# Substitutions in an antibody Fv modelled against a UPF0102 protein

Target, UPF0102 protein IAD51_02480 from Candidatus Limadaptatus: MNRRAAGYIAEELAARRLEKDGYRILARNEKCAGVEVDIIAAEGGDLVFAEVKASSSEFASPAEHITREQRRRYVRAAKAYVQAHSLFGVNVRFDAVEVRDGAVTVIRGAFDAEG

Starting antibody Fv: VH: EVQLVESGGGLVQPGGSLRLSCAASGFTSNNNFMHWVRQAPGKGLEWVASIYLPTGYKYYADSVKGRFTISADTSKNTAYLQMNSLRAEDTAVYYCAREPGIPLGLGSTYLAYWGQGTLVTVSS VL: DIQMTQSPSSLSASVGDRVTITCRASQSIRNRLAWYQQKPGKAPKLLIYSAKTLQSGVPSRFSGSRSGTDFTLTISSLQPEDFATYYCQQFYSSSSYQTFGQGTKVEIK

In silico complex, binder last:
């Protein structure tokens, strides 16, 4: 199984889990201001930008390992998306979705827009 | 003034194809989903398919997956439902419907606007 | 998957009666429920959204309530123009479901 196919499967599992949790997926792999965002969704009145982290390690650390650079990129993408679609005044939230051995963990508000 | 107008319904044989259109006017934003909902004669409402207009992200009911394709051309303010491999159980009035959209709130997915429907009859 | 169980399937009532229609969700859907009215030969019309919020232009005799996963549409004093079929719809889950109840036909005696 190549790594791109494995990443696709993980993203599918993440998307299905988010939908079961009441998220409405608006876009996947959407490019905003040169940044590819894994999942853009609506949940609880929030506009959600979600990063999917796939792990095959039994001892892998939590999805909290979202780097400062990734945060900056997602914040830039969110601002561009909000402007492009006239979504001013909508709360923006950043979630992380860890997929490990077929198990999905959703971390709501995994980081804030400081950047 | 918001309006949705369906067209393209008609009589078709089993296994045939039809393409439905939903022309929208009076909307100030495309920041919402467009939906197809059908109603077989004497039966209840059944959701068929949805498309998020800004990105083209799509959802389908299991009963139509692989046979129906939803699409949209936002430059024409029109959504489409391509129906292939039609079966007798697809006989219904097909409505297009649309959410209230922004500014009433992202994620407000109830169906505030409805067209008047177009009849599809699948019969030998 | 979320199932919406609507009851009764039909009822008969007189003008002036209080009418109650119930929808039960198979799991929590928060307040993400809408009610629609449909008259013969017409498109559905939104009455109530977010369980309790009355759509603009809808008469105040219509009201909605929620208790957990049980949702109720009430018509406080039935009018002749209220003869119709009523549907609930959950809008919580966006996977392959925008699920309608089976409908309740309200007939005037």
């Amino acid at each position: 199984m190549n790594r791109r196919a494995a990443g696709y499967i993980a993203e599918e599992l993440a998307a299905r889990r988010l939908e079961k949790d009441g998220y409405r997926i608006l876009a996947r792999n959407e490019k905003c201001a040169g940044v590819e965002v894994d999942i853009i969704a609506a949940e609880g009145g929030d506009l959600v930008f979600a990063e999917v982290k796939a792990s095959s390690s039994e001892f892998a650390s939590p999805a909290e390992h979202i780097t400062r650079e990734q945060r900056r990129r997602y914040v830039r993408a969110a601002k561009a998306y909000v402007q492009a679609h006239s979504l001013f005044g909508v709360n923006v939230r950043f979630d992380a979705v860890e997929v490990r051995d077929g198990a999905v963990t959703v971390i709501r508000g995994a980081f804030d827009a400081e950047g | 003034e918001v309006q949705l107008v369906e067209s393209g319904g008609g009589l078709v044989q089993p296994g045939g194809s039809l393409r439905l259109s939903c022309a929208a006017s009076g909307f100030t934003s495309n920041n919402n989903f467009m939906h197809w909902v059908r109603q077989a004669p004497g039966k209840g409402l059944e959701w068929v398919a949805s498309i998020y207009l800004p990105t083209g992200y799509k959802y389908y009911a299991d009963s139509v997956k692989g046979r129906f394709t939803i699409s949209a051309d936002t430059s024409k303010n029109t959504a489409y439902l391509q129906m292939n491999s039609l079966r007798a159980e697809d006989t219904a009035v097909y409505y297009c419907a649309r959410e209230p959209g922004i500014p009433l709130g992202l994620g407000s997915t109830y169906l505030a606007y409805w067209g008047q429907g177009t009849l599809v009859t699948v019969s030998s | 998957d979320i199932q919406m169980t609507q009851s009764p399937s039909s009822l008969s009532a007189s003008v002036g009666d209080r009418v109650t229609i119930t929808c039960r969700a198979s799991q929590s859907i928060r307040n993400r429920l809408a009610w629609y009215q449909q008259k013969p030969g017409k498109a559905p019309k939104l009455l109530i959204y977010s369980a309790k919020t009355l759509q603009s232009g809808v008469p105040s005799r219509f009201s909605g309530s929620r208790s957990g996963t049980d949702f109720t549409l009430t018509i406080s004093s039935l009018q002749p123009e209220d003869f119709a079929t009523y549907y609930c719809q959950q809008f919580y889950s966006s996977s392959s479901y925008q699920t309608f109840g089976q409908g309740t036909k309200v007939e005037i005696k």

The site comprised a helix end and turn (Glu19 to Tyr23), a strand (Arg24 to Arg28), a neighbouring hairpin (Ala42 to Leu47) and the stretch from His85 to Val90. Antibody residues carry H: or L: for heavy or light chain, target residues have no prefix, and numbering is sequential along each chain. All structures and binding effects were computed, and none was measured.

## The strand and its flanks

Design 1 combined H:Tyr52 to His, H:Gly107 to Pro and L:Ser94 to Thr. The tyrosine had packed against Leu26, the glycine had grazed Ala42, and the serine had hydrogen-bonded to the Tyr23 backbone and touched Arg24. Affinity was estimated to be far below that of the starting design. No reliable pose emerged, leaving the cause unresolved.

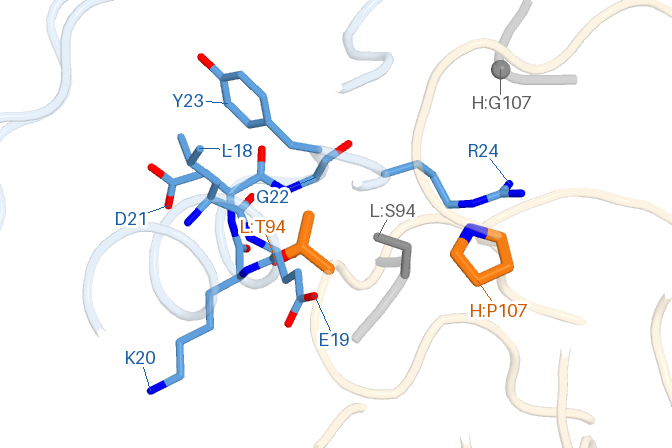
L:Ser94 to Thr and H:Gly107 to Pro, overlaid on the earlier pose near Glu19 to Arg24, with old side chains gray, new ones orange and target residues blue. Only one of the repeated predictions is pictured each time, with dashes for its possible hydrogen bonds; the text counts only contacts that most of the models share.

Design 2 paired H:Tyr57 to Trp with L:Arg30 to Trp. The tyrosine had lain across Ile25, Leu26 and Arg28, and the arginine had formed a salt bridge with Glu43. Against the start, the pair was predicted to give a much poorer binder. The complex could not be modelled confidently, but tryptophan cannot supply the arginine's charge.

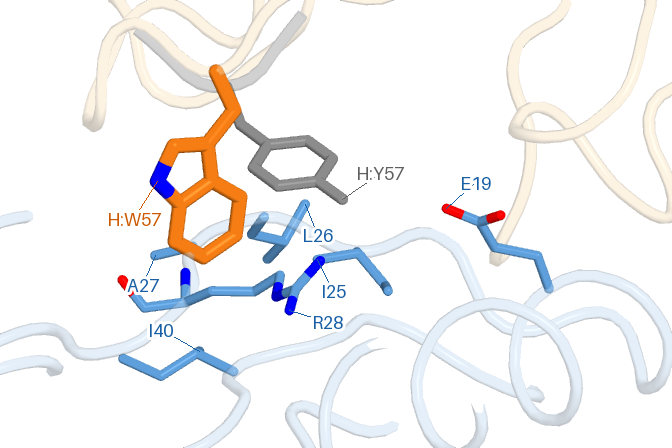
H:Tyr57 to Trp, overlaid on the earlier pose beside Ile25 to Arg28.

Design 3 introduced H:Tyr59 to Phe, H:Leu106 to Ile and L:Tyr92 to Phe. The tyrosines had hydrogen-bonded to the backbones of Ile25 and Asp21, respectively, and the leucine had contacted Ala42, Leu47 and Val90. The modelled binder became weaker. Both hydrogen bonds vanished with the hydroxyls, H:Phe59 scarcely reached the target, and H:Ile106 traded Val90 for Leu26 and Gly45. Any of these might have contributed.

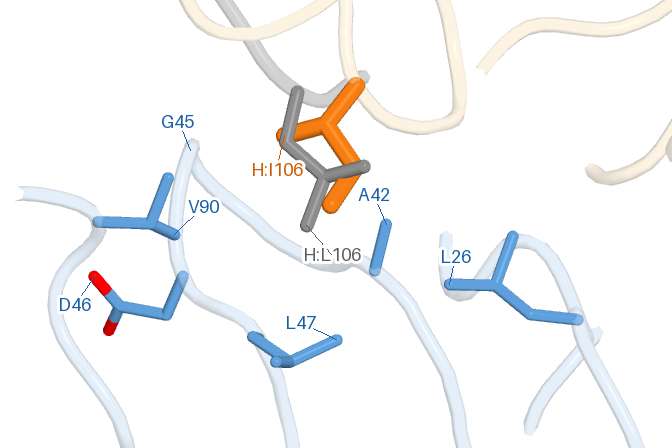
H:Leu106 to Ile among Leu26, Ala42, Leu47 and Val90.

Design 4 carried H:Glu99 to Tyr and L:Ser93 to His, replacing a salt bridge partner of Arg24 and a hydrogen-bond partner of the Glu19 backbone. Predicted binding was severely impaired. The pose was uncertain, although removing the countercharge to Arg24 was a plausible cause.

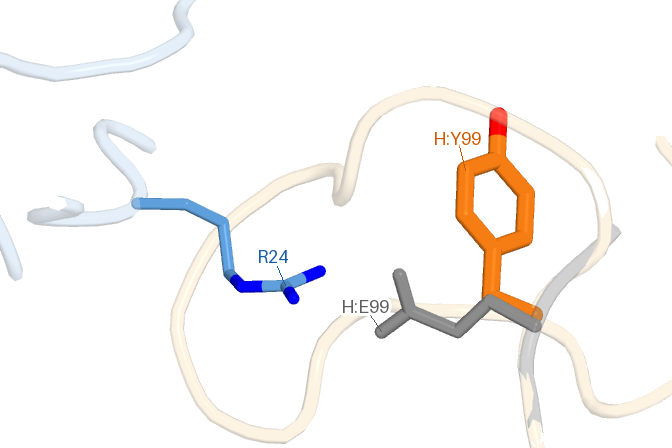
H:Glu99 to Tyr, overlaid on the earlier pose beside Arg24.

## The light-chain loops and CDR-H3

Design 5 combined L:Arg32 to Tyr, L:Tyr92 to Phe and L:Ser93 to Asn. The arginine had no stable contact, while the other two had bonded to the Asp21 and Glu19 backbones. This variant was expected to bind better than the start and became the best design so far. L:Phe92 still covered Asp21 and Gly22, L:Tyr32 brushed Gly44, and L:Asn93 brushed Glu19 and Lys20. H:Leu104 took over Ala42 and Leu47 from H:Leu106 and made a backbone hydrogen bond with Gly45. That rearrangement may have helped, but no single substitution could be credited.

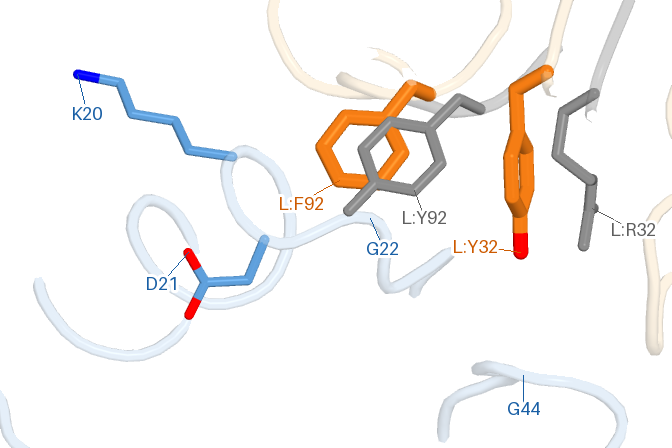
L:Tyr92 to Phe and L:Arg32 to Tyr near Asp21, Gly22 and Gly44.

Design 6 added H:Ile102 to Leu and L:Ser94 to Ala, where the old residues had packed on Leu87 and bonded to the Tyr23 backbone, respectively. The interface was predicted to bind far worse than in design 5. With no dependable pose, neither the altered branching nor the missing hydroxyl could be singled out.

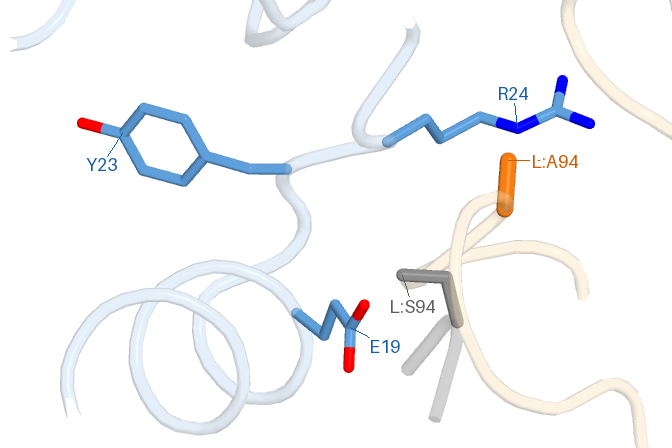
L:Ser94 to Ala, overlaid on the earlier pose near Glu19, Tyr23 and Arg24.

Design 7 paired H:Thr109 to Gly with L:Phe92 to Tyr. The threonine had hydrogen-bonded to Arg24, and the phenylalanine had covered Asp21 and Gly22. Estimated affinity was close to that of design 5, which was retained. The restored hydroxyl bonded to the Asp21 backbone, while the glycine made little contact with Arg24 and H:Leu104 left the hairpin. Gains and losses may have cancelled.

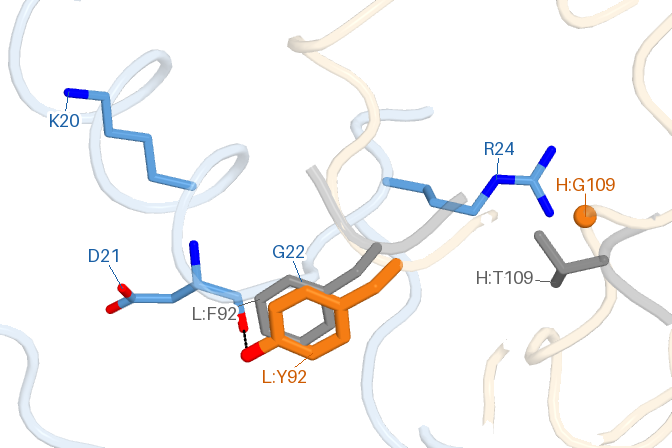
L:Phe92 to Tyr and H:Thr109 to Gly near Asp21, Gly22 and Arg24.

Design 8 made one substitution, L:Arg30 to Tyr, at the salt bridge with Glu43. Against design 5, it was predicted to give a poorer binder. The tyrosine found no lasting contact, and H:Leu104 again left the hairpin. Together with design 2, this suggested that Glu43 favored a positive partner over an aromatic one.

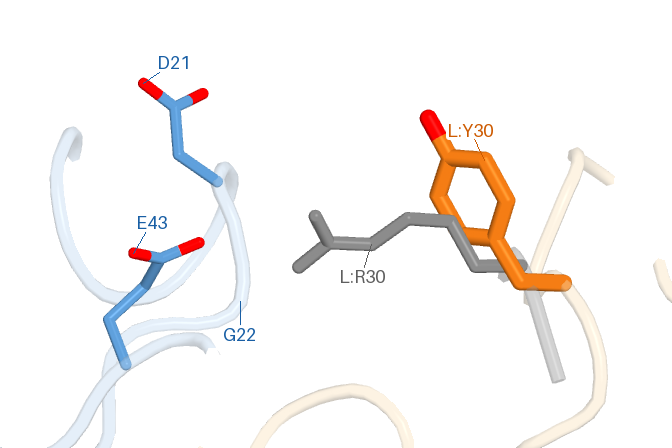
L:Arg30 to Tyr near Asp21, Gly22 and Glu43.

Design 9 combined H:Ser108 to Glu with H:Thr109 to Gly. The serine had no consistent contact, whereas the threonine had bonded to Arg24. The modelled binder became tighter, and this replaced design 5 as the best design so far. Both new residues only grazed Arg24, and H:Leu106 regained Ala42 and Leu47. Since the glycine also appeared in design 7 without a net gain, extra negative charge near Arg24 may have helped, although the glutamate was never tested alone.

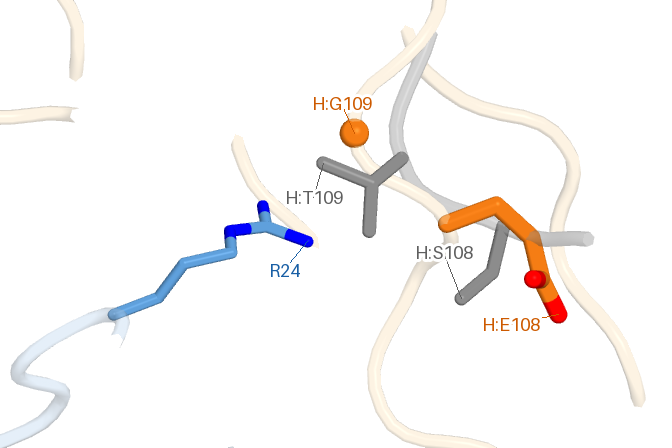
H:Ser108 to Glu and H:Thr109 to Gly beside Arg24.

## CDR-H2 and the strand

Design 10 introduced H:Tyr52 to Ile and H:Tyr57 to Asn. The first ring had rested on Leu26, and the second had spanned Ile25 to Arg28. Predicted binding fell far below that of design 9. No credible pose was obtained, but smaller side chains would probably cover this strand less fully.

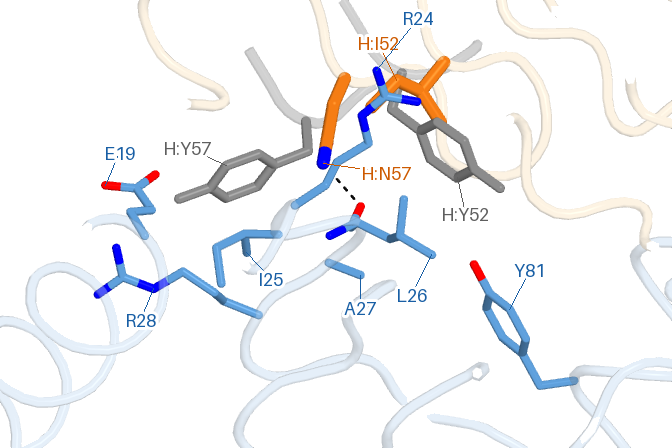
H:Tyr52 to Ile and H:Tyr57 to Asn along Arg24 to Arg28.

Design 11 changed only H:Pro54 to Ala, at a position in marginal contact with His85. It was expected to bind better than design 9 and became the best design so far. The alanine remained just as peripheral, but H:Leu104, in another loop, gained backbone hydrogen bonds with Phe88 and Gly89. Removing the proline's constraint may have let the loops settle differently; the local contacts offered no explanation.

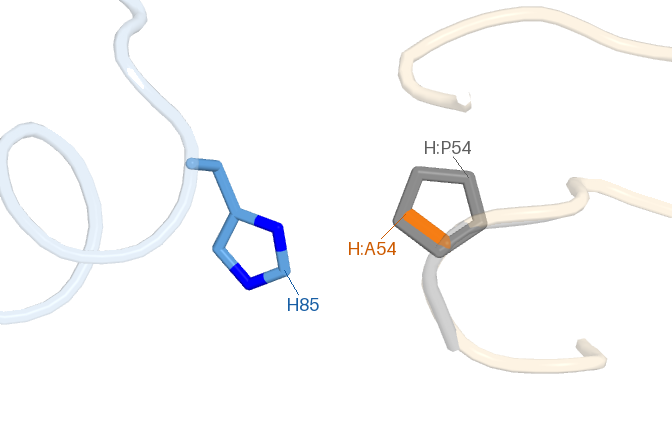
H:Pro54 to Ala beside His85.

Design 12 combined H:Tyr59 to Lys, H:Pro103 to Thr and L:Tyr32 to Arg. H:Tyr59 had packed on Glu19 and bonded to the Ile25 backbone, while the others had skimmed Gly89 and Gly44, respectively. The interface was predicted to bind much worse than in design 11. The pose was unreliable, but any attraction between the lysine and Glu19 apparently failed to offset the losses.

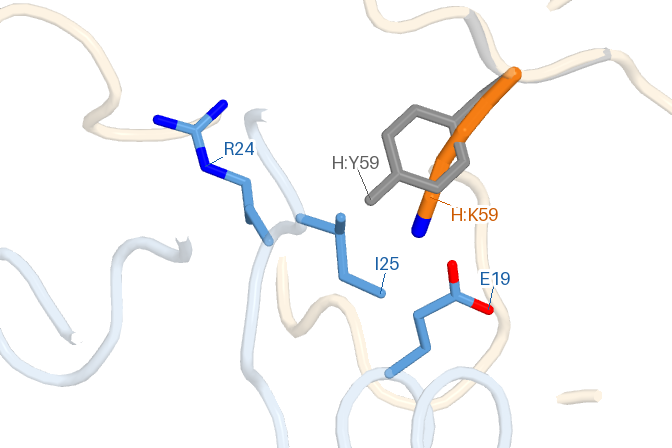
H:Tyr59 to Lys, overlaid on the earlier pose near Glu19, Arg24 and Ile25.

## CDR-H1 and the Asp21 turn

Design 13 paired H:Phe33 to Leu with L:Phe92 to Trp. The heavy-chain ring had contacted Arg24 and Leu26, and the light-chain ring Asp21 and Gly22. Estimated affinity was lower than that of design 11. The tryptophan added a hydrogen bond to the Lys20 backbone, but the leucine no longer reached Leu26 and H:Leu104 lost Phe88. The lost packing may have outweighed the new bond.

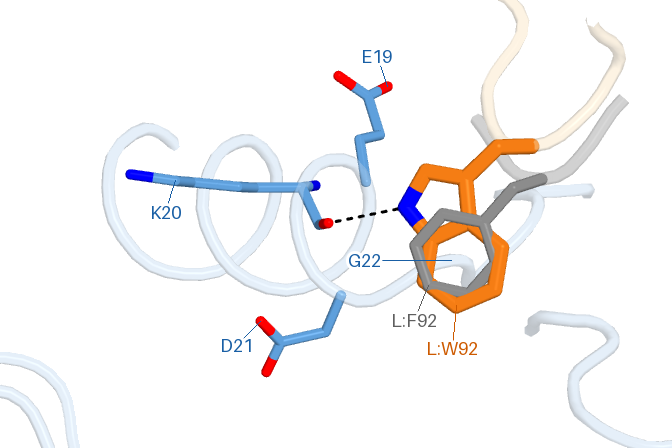
L:Phe92 to Trp beside Glu19 to Gly22.

Design 14 made the single substitution H:Asn31 to Ile. The asparagine had bonded to the His85 backbone and touched Leu87. Against design 11, the change was predicted to give a poorer binder. Isoleucine packed against both residues but could not form the hydrogen bond, and H:Leu104 lost its bonds to Phe88 and Gly89. Nonpolar contact seemed an inadequate replacement.

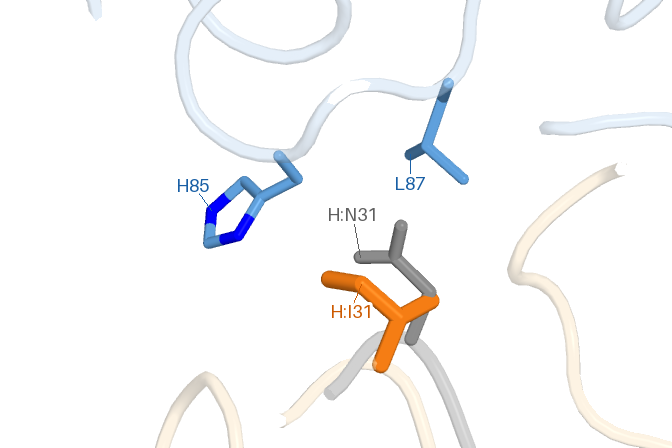
H:Asn31 to Ile beside His85 and Leu87.

Design 15 combined H:Asn31 to Gln, H:Tyr59 to His and L:Phe92 to Leu. The first two had bonded to the His85 and Ile25 backbones, and the third had covered Asp21 and Gly22. The modelled binder became far weaker than design 11. The glutamine bonded to His85, though no longer to its backbone, and the histidine bonded to Glu19 and Ile25. The leucine lost Asp21, and H:Leu104 again lost its backbone bonds. Retaining polar groups thus appeared insufficient, though the individual effects were not separated.

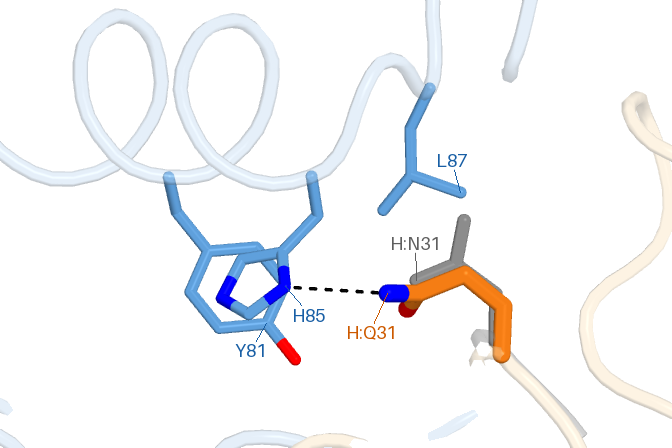
H:Asn31 to Gln near Tyr81, His85 and Leu87.

## The assembled interface

Design 11 was the best overall, with a confidently modelled interface and far better predicted binding than the start. It carried H:Pro54 to Ala, H:Ser108 to Glu, H:Thr109 to Gly, L:Arg32 to Tyr, L:Tyr92 to Phe and L:Ser93 to Asn.

Final sequence: VH: EVQLVESGGGLVQPGGSLRLSCAASGFTSNNNFMHWVRQAPGKGLEWVASIYLATGYKYYADSVKGRFTISADTSKNTAYLQMNSLRAEDTAVYYCAREPGIPLGLGEGYLAYWGQGTLVTVSS VL: DIQMTQSPSSLSASVGDRVTITCRASQSIRNYLAWYQQKPGKAPKLLIYSAKTLQSGVPSRFSGSRSGTDFTLTISSLQPEDFATYYCQQFFNSSSYQTFGQGTKVEIK

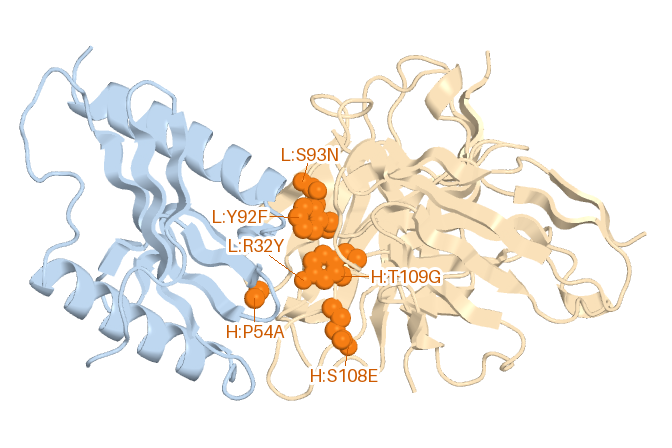
The final complex, with the target pale blue, the antibody pale orange and substituted side chains as orange spheres.

The predictions favored aromatic cover of the Arg24 to Arg28 strand by H:Phe33, H:Tyr52, H:Tyr57 and H:Tyr59, with Phe or Tyr at L:92 over the Asp21 turn. They favored opposite charges, H:Glu99 for Arg24 and L:Arg30 for Glu43, and a short amide, H:Asn31, for the His85 backbone. In CDR-H3, H:Leu106 packed against Leu47, Leu87 and Val90, while H:Leu104 bonded through its backbone to Phe88 and Gly89.

Predicted gains came from designs that altered mostly peripheral residues and left those aromatic and charged anchors in place. The predictions argued against trading salt bridges for rings, replacing the strand-facing aromatics, or altering H:Asn31 or L:Ser94. Only the preferences at H:31, H:54 and L:30 rested on single substitutions; the rest were inferred from combinations.